Researcher: The binder covers a mostly helical surface of a HEAT repeat-containing protein from Persephonella, where hydrophobic side chains lie among charged ones.

The target sequence is MFKKHNPDEEYHIKRFNDFDEARIFIEDMNRDKELTIAAIDYMISHKEYYFLLKNLYRHIKEKNLRREIFEYALLSLDICPKREEDIKIIMEILQMKNSFSEDMVEFLKGCSCQLKDFILGLLENKDPYIRKNAVSILMHCPDEKTKNKIKLLIKKEESSEVKDEMRKFLDIVND

The starting design, a 64-residue minibinder, is RREERRLRRRLRRIQPRLNRRGANRREVRRELRELLRELLRSAGSDEFEEIREEFRQIFRALFR

A model of the two together, with the target as the first chain:
Amino acid sequence: MFKKHNPDEEYHIKRFNDFDEARIFIEDMNRDKELTIAAIDYMISHKEYYFLLKNLYRHIKEKNLRREIFEYALLSLDICPKREEDIKIIMEILQMKNSFSEDMVEFLKGCSCQLKDFILGLLENKDPYIRKNAVSILMHCPDEKTKNKIKLLIKKEESSEVKDEMRKFLDIVND
Amino acid sequence: RREERRLRRRLRRIQPRLNRRGANRREVRRELRELLRELLRSAGSDEFEEIREEFRQIFRALFR
């Protein structure tokens, strides 16, 4: 009944050694906040990126994810997710157009060079929100390929907000 | 109350280090993770909303 007092527990967050134990606190991130943090640490250290992203997205859709937990997961990611299944989750989050989408955009700015081809593809997305944010992300890894593509796309871009962002990009790149 | 002041001090120590180019970004990420762990213990309190907003500004600056 009584929890054993352990001085190391005062300095350290719980560490999981088993996927099935950690999984419980990823599948229900409202069960225990500190154990969810430890479970996120577990998933990232064991490269379970898809499982983590999938469950983060599900909790966002169910409107029961604290933004701070999402931000913790993004801060903890030690790679830029490149796999097709991860990219699909990232797209779903961006399409929600909420505060989690905003956090994802900021994370992708740090991954701009590593995810260049994915972000370049977003420049032709049907949703102007996606196109505008793609331009903003690409500002963090400008190159000649991106510059030339934006120069062509701005001519037929119909959204004034996206066009303004494209002009901002071209101003930065040209000087 | 005491926890709020402690969290604000930690956050303010992190902010200047973001303005230094190329240095300590990994350590800044680590410190932000630790700060978030502590903010999550105080989750649900309106008292910490200003600290959460300040955190998000630093979070965004980290990825620039």

How do they meet?

Modeller: All structures here are model-generated, and the binding effects are computed from them, not measured. The binder's second helix lies along target I37, Y72 and L75, with the acidic E34, D41 and E68 nearby. Its third helix runs past target E71 and L75 toward E106 and F107, and its tail reaches H140.

Researcher: What does R64Q do at the end of that tail?

Modeller: It is predicted to bind better and becomes the reference. Arginine and glutamine both rest against target H140, so the mutation removes a positive charge without a change of partner. The contacts don't explain the gain.

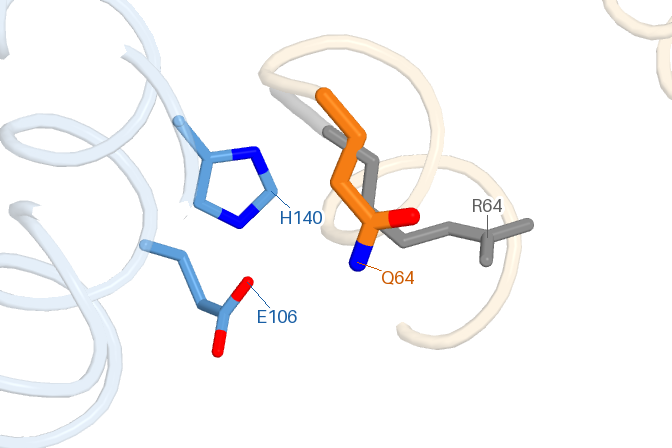
R64Q beside target E106 and H140, with the old side chain gray, the new one orange and target residues blue. The close-ups each come from a single predicted structure, whose polar contacts are dashed; the text follows the consensus of the predictions, so the two can differ.

Researcher: And R41Q+Q64E?

Modeller: This variant is predicted to bind worse. In the reference, binder R41 on the second helix forms a salt bridge with target E34, and Q64 touches target H140. The variant has no reliable placement, so its contacts are unknown and neither mutation can be singled out.

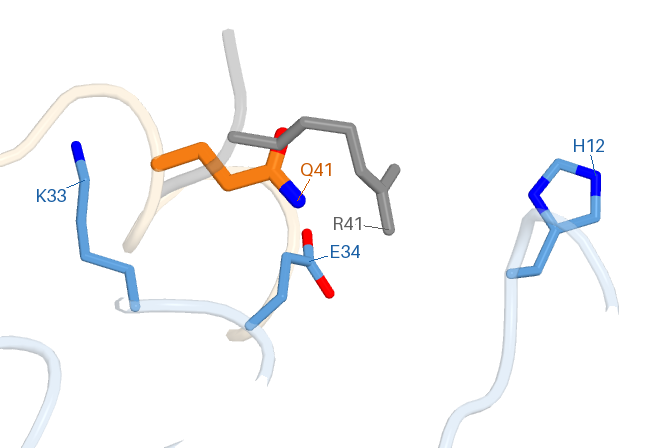
R41Q near target H12, K33 and E34, overlaid on the earlier pose.

Researcher: What about R52M+F63R, both in the third helix?

Modeller: The pair is predicted to bind worse. Binder R52 has a salt bridge with target E68, whereas methionine lies against E71. Binder F63 nestles among target L75, E106 and F107; arginine instead hydrogen-bonds to the backbone of L74 and L77 and touches C80 and F107. Binder L36 also loses target E68 and E71. The missing salt bridge or aromatic ring could each be responsible.

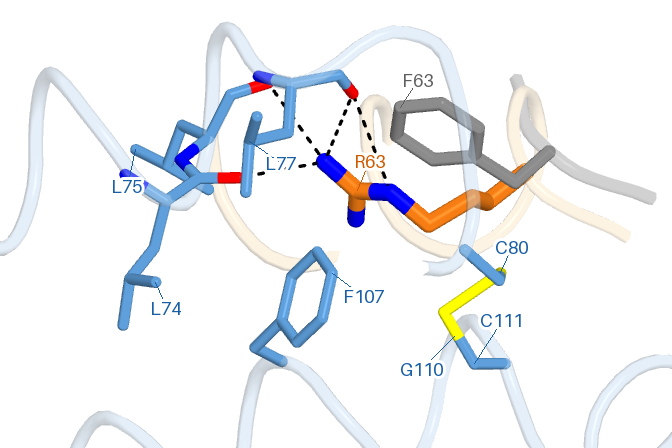
F63R among target L74, L75, L77, C80, F107 and G110, with the old binder overlaid on the new pose.

Researcher: How does L32M+R41M fare in the second helix?

Modeller: It is predicted to bind better, and both mutations are carried forward. Binder residue 32 only grazes target L75 either way. Binder M41 trades the salt bridge with target E34 for packing against K33, E34 and I37, which may suit a flexible, nonpolar side chain. Binder D46 also gains a salt bridge with target R66, and binder F59 reaches target E106. Position 41 changes more visibly, but its share is not isolated.

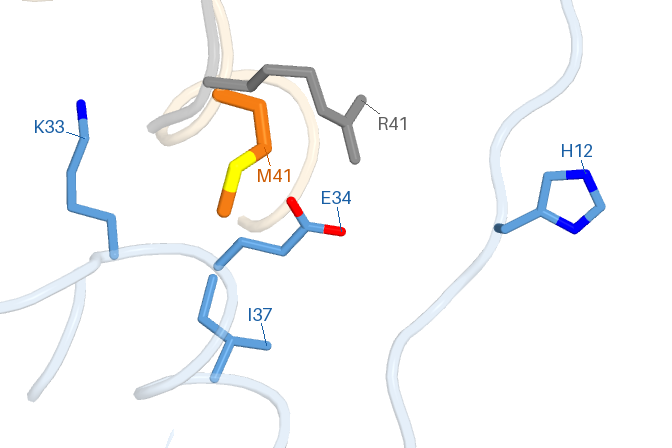
R41M beside target H12, K33, E34 and I37.

Researcher: What happens with L62R?

Modeller: It is predicted to bind far worse. Binder L62, in the third helix, only brushes target L75, and the arginine variant has no dependable pose. So light a contact explains little; perhaps the leucine supports the binder's own helix packing.

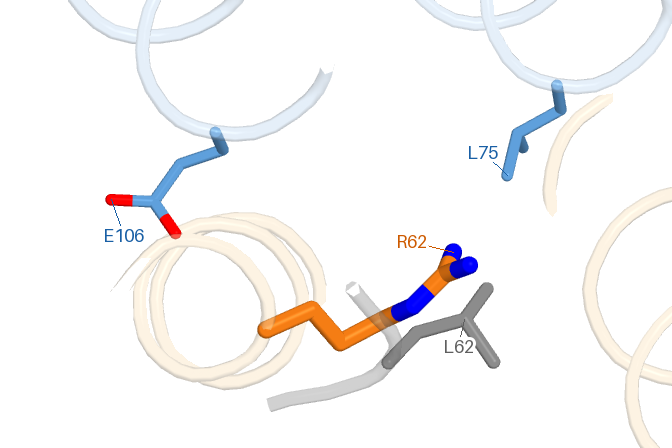
L62R near target L75 and E106, overlaid on the earlier pose.

Researcher: And its neighbor, with F63Y?

Modeller: That is predicted to bind worse. Tyrosine keeps phenylalanine's contacts with target E106 and F107 but loses L75. Farther off, binder R29 loses hydrogen bonds to the target backbone at L74 and L77, and binder R33 loses its salt bridge with target D41. In this setting, the added hydroxyl may disturb how both helices sit.

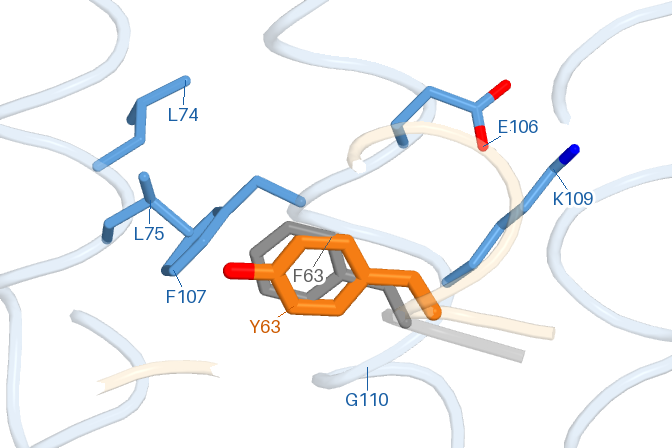
F63Y among target L74, L75, E106, F107, K109 and G110.

Researcher: What does D46S+F63L give?

Modeller: A variant predicted to bind far worse, with no trustworthy pose. Serine removes the loop charge that pairs with target R66, and leucine removes the ring lying against target L75, E106 and F107. Either could matter.

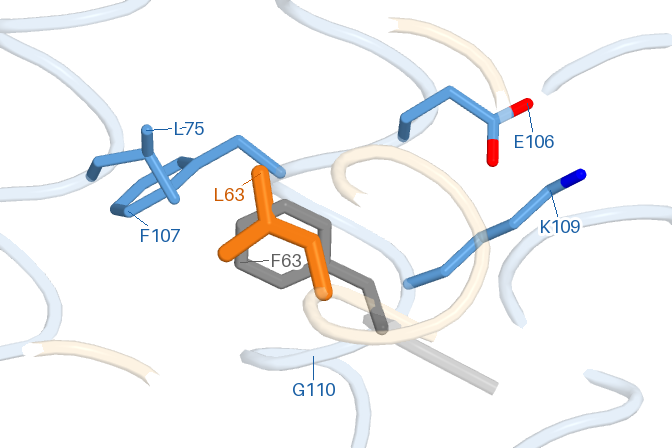
F63L beside target L75, E106, F107, K109 and G110.

Researcher: Binder R56 sits close to a like charge, target R67. What about R56H?

Modeller: It is predicted to bind worse. Histidine hydrogen-bonds to target R67 and E71, but arginine's salt bridges with target E68 and E71 disappear. Binder M41 also loses target I37, and binder D46 loses target R66. Reaching the glutamates appears to outweigh the nearby repulsion.

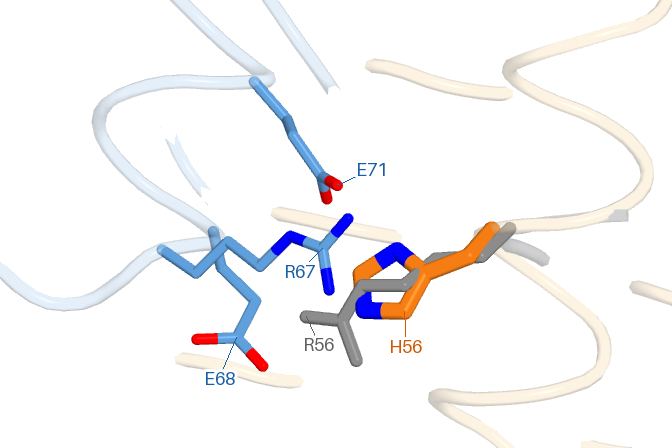
R56H with target R67, E68 and E71.

Researcher: And L40E, in the second helix?

Modeller: Here the design is predicted to bind far worse, and it cannot be placed with confidence. Binder L40 fits against target I37, E68 and I69, with a backbone hydrogen bond to target K33. A carboxylate would plausibly be costly between isoleucines and beside another glutamate.

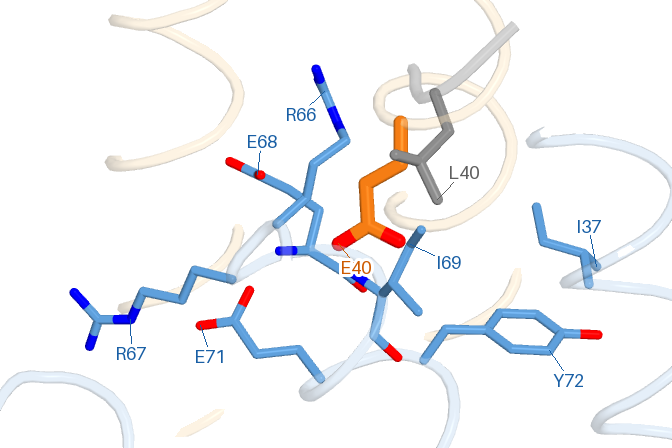
L40E among target I37, R66, E68, I69 and Y72, overlaid on the earlier pose.

Researcher: How about R29Y+L62F?

Modeller: Together they are predicted to bind far worse, again without a credible pose. Binder R29 donates hydrogen bonds to the target backbone at L74, L75 and L77, a pattern tyrosine is unlikely to reproduce. Phenylalanine adds bulk where binder L62 grazes target L75. Their effects cannot be separated.

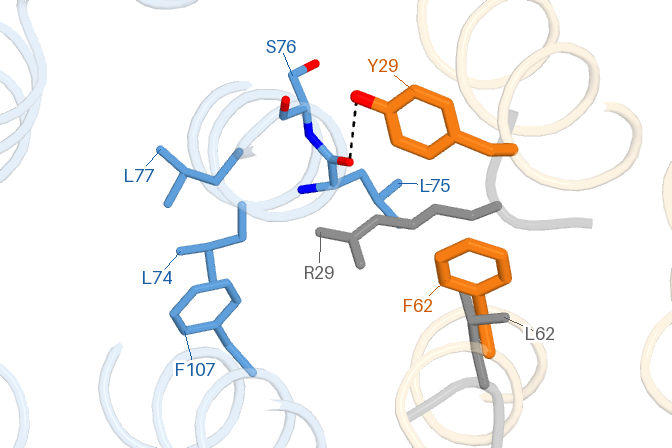
R29Y+L62F near target L74, L75, S76, L77 and F107.

Researcher: What if Q64R restores the original tail?

Modeller: It is predicted to bind about the same, so Q64 stays. Both residues touch target H140. The earlier advantage of glutamine therefore seems uncertain, or dependent on the rest of the sequence.

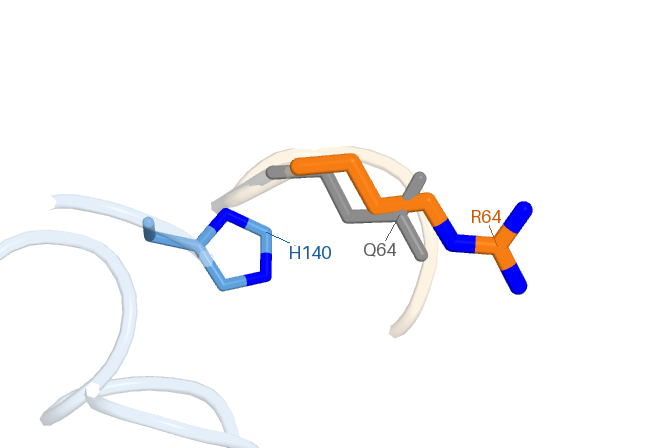
Q64R beside target H140.

Researcher: What comes of R33K+F63Y?

Modeller: This combination is predicted to bind better and becomes the reference. Like the arginine, binder K33 lies against target Y72, L75 and S76 and hydrogen-bonds to S76, but it gives up the D41 salt bridge and Y72 hydrogen bond. Binder Y63 retains the ring's contacts with target L75, E106 and F107, adds G110, and hydrogen-bonds to the L74 backbone. Binder R37 gains a salt bridge with target E34, while binder R29 loses its bonds to the target backbone.

Since F63Y alone is predicted to bind worse, lysine may let the helices settle in a way that suits tyrosine. R33K by itself is untested.

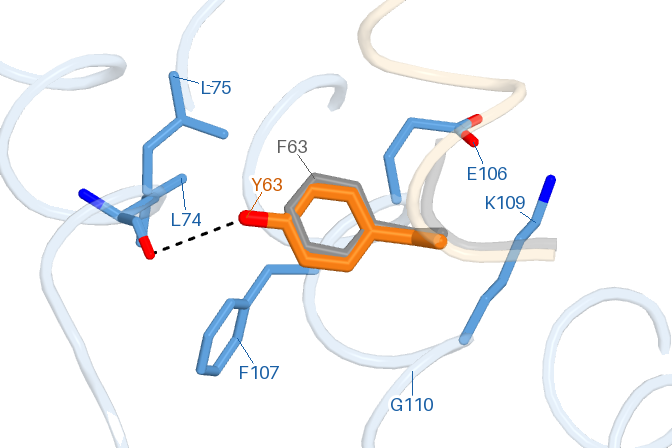
F63Y with target L74, L75, E106, F107, K109 and G110.

Researcher: What about a subtler mutation, L36I?

Modeller: It is predicted to bind worse, although both side chains meet target E68, E71 and Y72. Binder R37 shifts its packing from target E34 to I37, and binder R56 gains target E68, but the binder's loop residues A43 and S45 lose target R66. Isoleucine branches closer to the backbone, which may nudge the second helix.

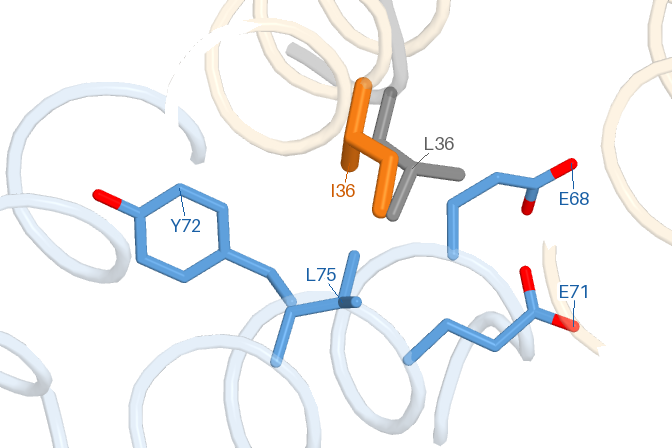
L36I against target E68, E71, Y72 and L75.

Researcher: And R37Y+A43H?

Modeller: The variant is predicted to bind far worse. In the reference, binder R37 touches target I13 and pairs with E34, while binder A43 makes a backbone hydrogen bond with target R66. Neither replacement keeps a stable contact. The binder shifts, and its Y63 loses the bond to target L74, so the disturbance extends well beyond the mutations.

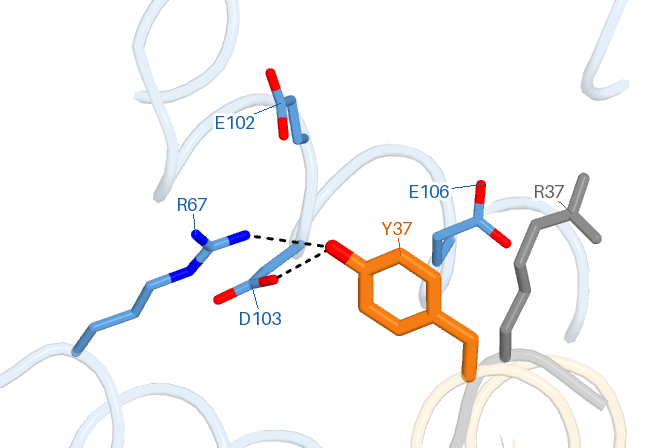
R37Y with target R67, E102, D103 and E106, the old binder overlaid on the new pose.

Researcher: What about L36I+R37Y?

Modeller: That too is predicted to bind far worse, with a shifted pose. Binder I36 keeps target E68 and Y72 but loses E71. Binder Y37 lies against target Y11 and I37, replacing the E34 salt bridge with a hydrogen bond. The loop's hold on target R66 goes as well. Tyrosine seems to compound the cost of isoleucine.

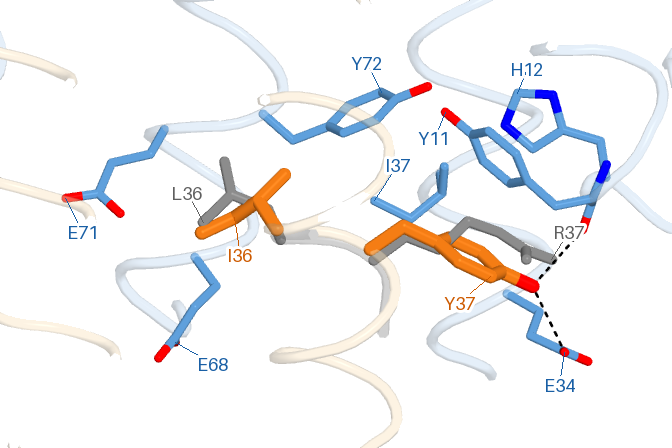
L36I+R37Y among target Y11, H12, E34, I37, E68, E71 and Y72.

Researcher: How does R26A+R37Y compare with the reference?

Modeller: It is predicted to bind worse. Binder position 26, in the second helix, has no lasting target contact with either residue. Binder Y37 touches target Y11, E34 and I37, hydrogen-bonding to E34 and the Y11 backbone. Those additions apparently fail to offset the lost salt bridge and the loop's lost contacts with target R66.

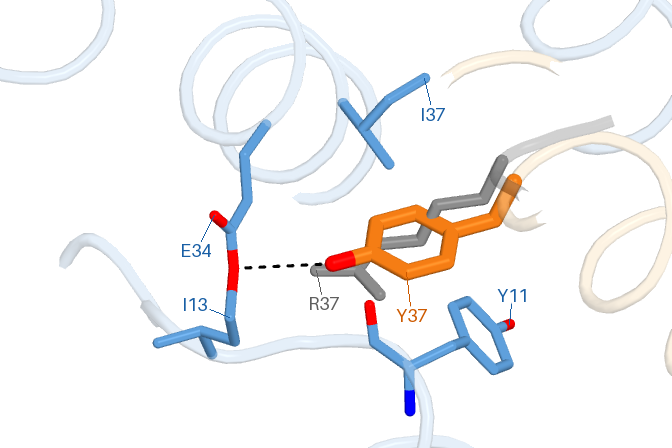
R37Y beside target Y11, I13, E34 and I37.

Researcher: And R37Y alone?

Modeller: On its own it is predicted to bind worse, so R26A makes no evident difference. The ring spreads over target Y11, H12, E34 and I37 and hydrogen-bonds to E34. But the salt bridge is gone, binder L40 loses target K33, and binder A43 and S45 lose target R66. A broader local contact may come at the expense of the neighbors' fit.

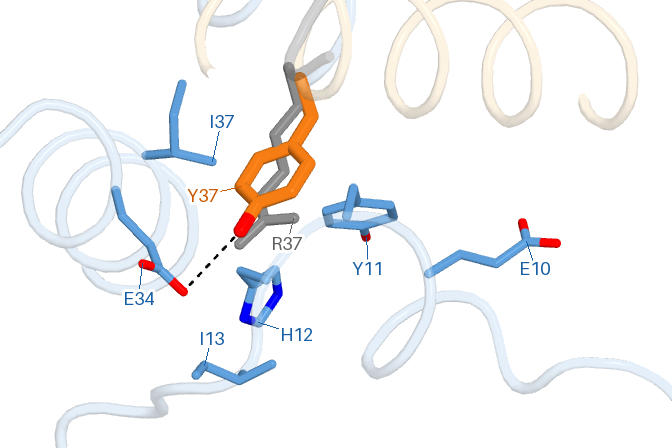
R37Y near target E10, Y11, H12, I13, E34 and I37.

Researcher: What does A43H do alone?

Modeller: It is predicted to bind far worse. Histidine merely skims target K33, and alanine's backbone bond with target R66 is lost. Binder L40 also loses target K33 and R66, although binder K33 gains a salt bridge with target D41. The loop probably needs a small residue to approach closely.

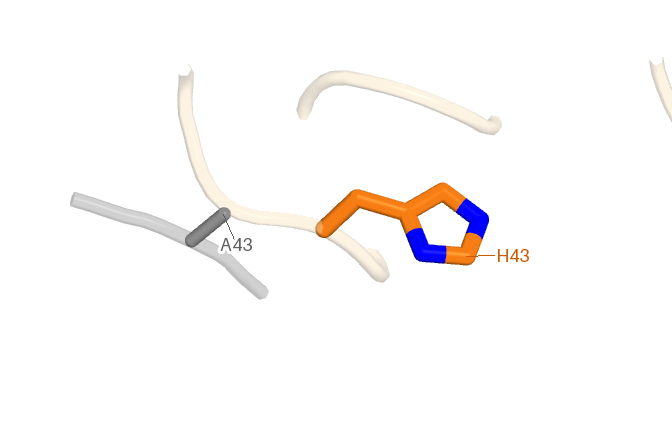
A43H, with no target residue close enough to be drawn.

Researcher: And L40I+A43H?

Modeller: This pair is also predicted to bind far worse. Binder I40 keeps target K33, I37, E68 and I69, loses R66 and adds Y72. Binder H43 finds no consistent partner, and binder R37 loses its salt bridge with target E34. A43H alone has a similar outcome, so isoleucine offers no rescue, and its own effect is unclear.

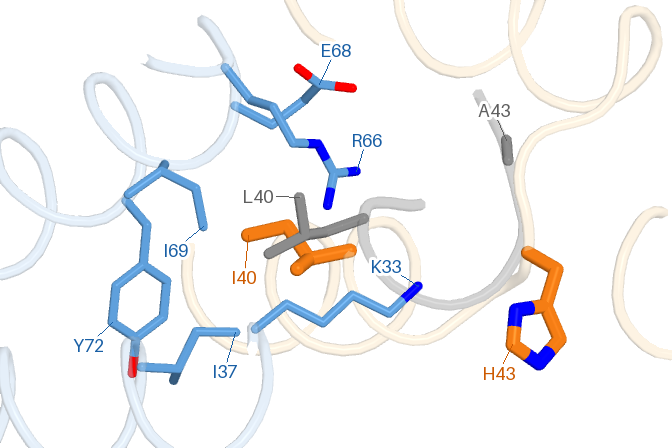
L40I+A43H with target K33, I37, R66, E68, I69 and Y72.

Researcher: Which design comes out best overall?

Modeller: The one carrying L32M+R33K+R41M+F63Y+R64Q, which is predicted to bind far better than the start.

Its sequence is RREERRLRRRLRRIQPRLNRRGANRREVRREMKELLRELLMSAGSDEFEEIREEFRQIFRALYQ

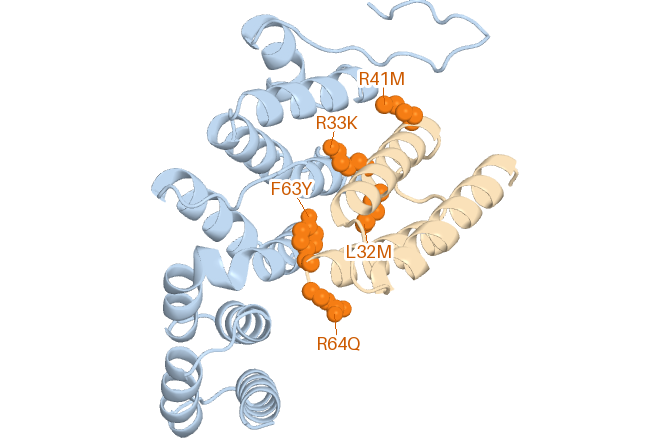
The final complex, with the target pale blue, the binder pale orange and side chains that differ from the start as orange spheres.

Researcher: So what does this target want from a binder?

Modeller: The predictions favor nonpolar packing flanked by long, positive side chains. On the second helix, that means L36 against target E71 and Y72, L40 against target I37 and I69, and M41, introduced with M32, over target K33 and E34. On the third, F59, never varied, and an aromatic residue at 63 cover the patch around target L75 and E106. Tyrosine is favored at 63 when binder residue 33 is lysine.

Binder R37, R52 and R56 pair with target E34, E68 and E71 respectively, though R52 is never tested alone. A small A43 appears to keep the loop against target R66, and L62 is best retained despite its slight contact.

The predictions disfavor an acid at binder position 40, isoleucine at 36, tyrosine at 37, histidine at 43 or 56, and arginine at 62. Extra local contacts are no guarantee of a predicted gain, especially when the loop lets go of target R66.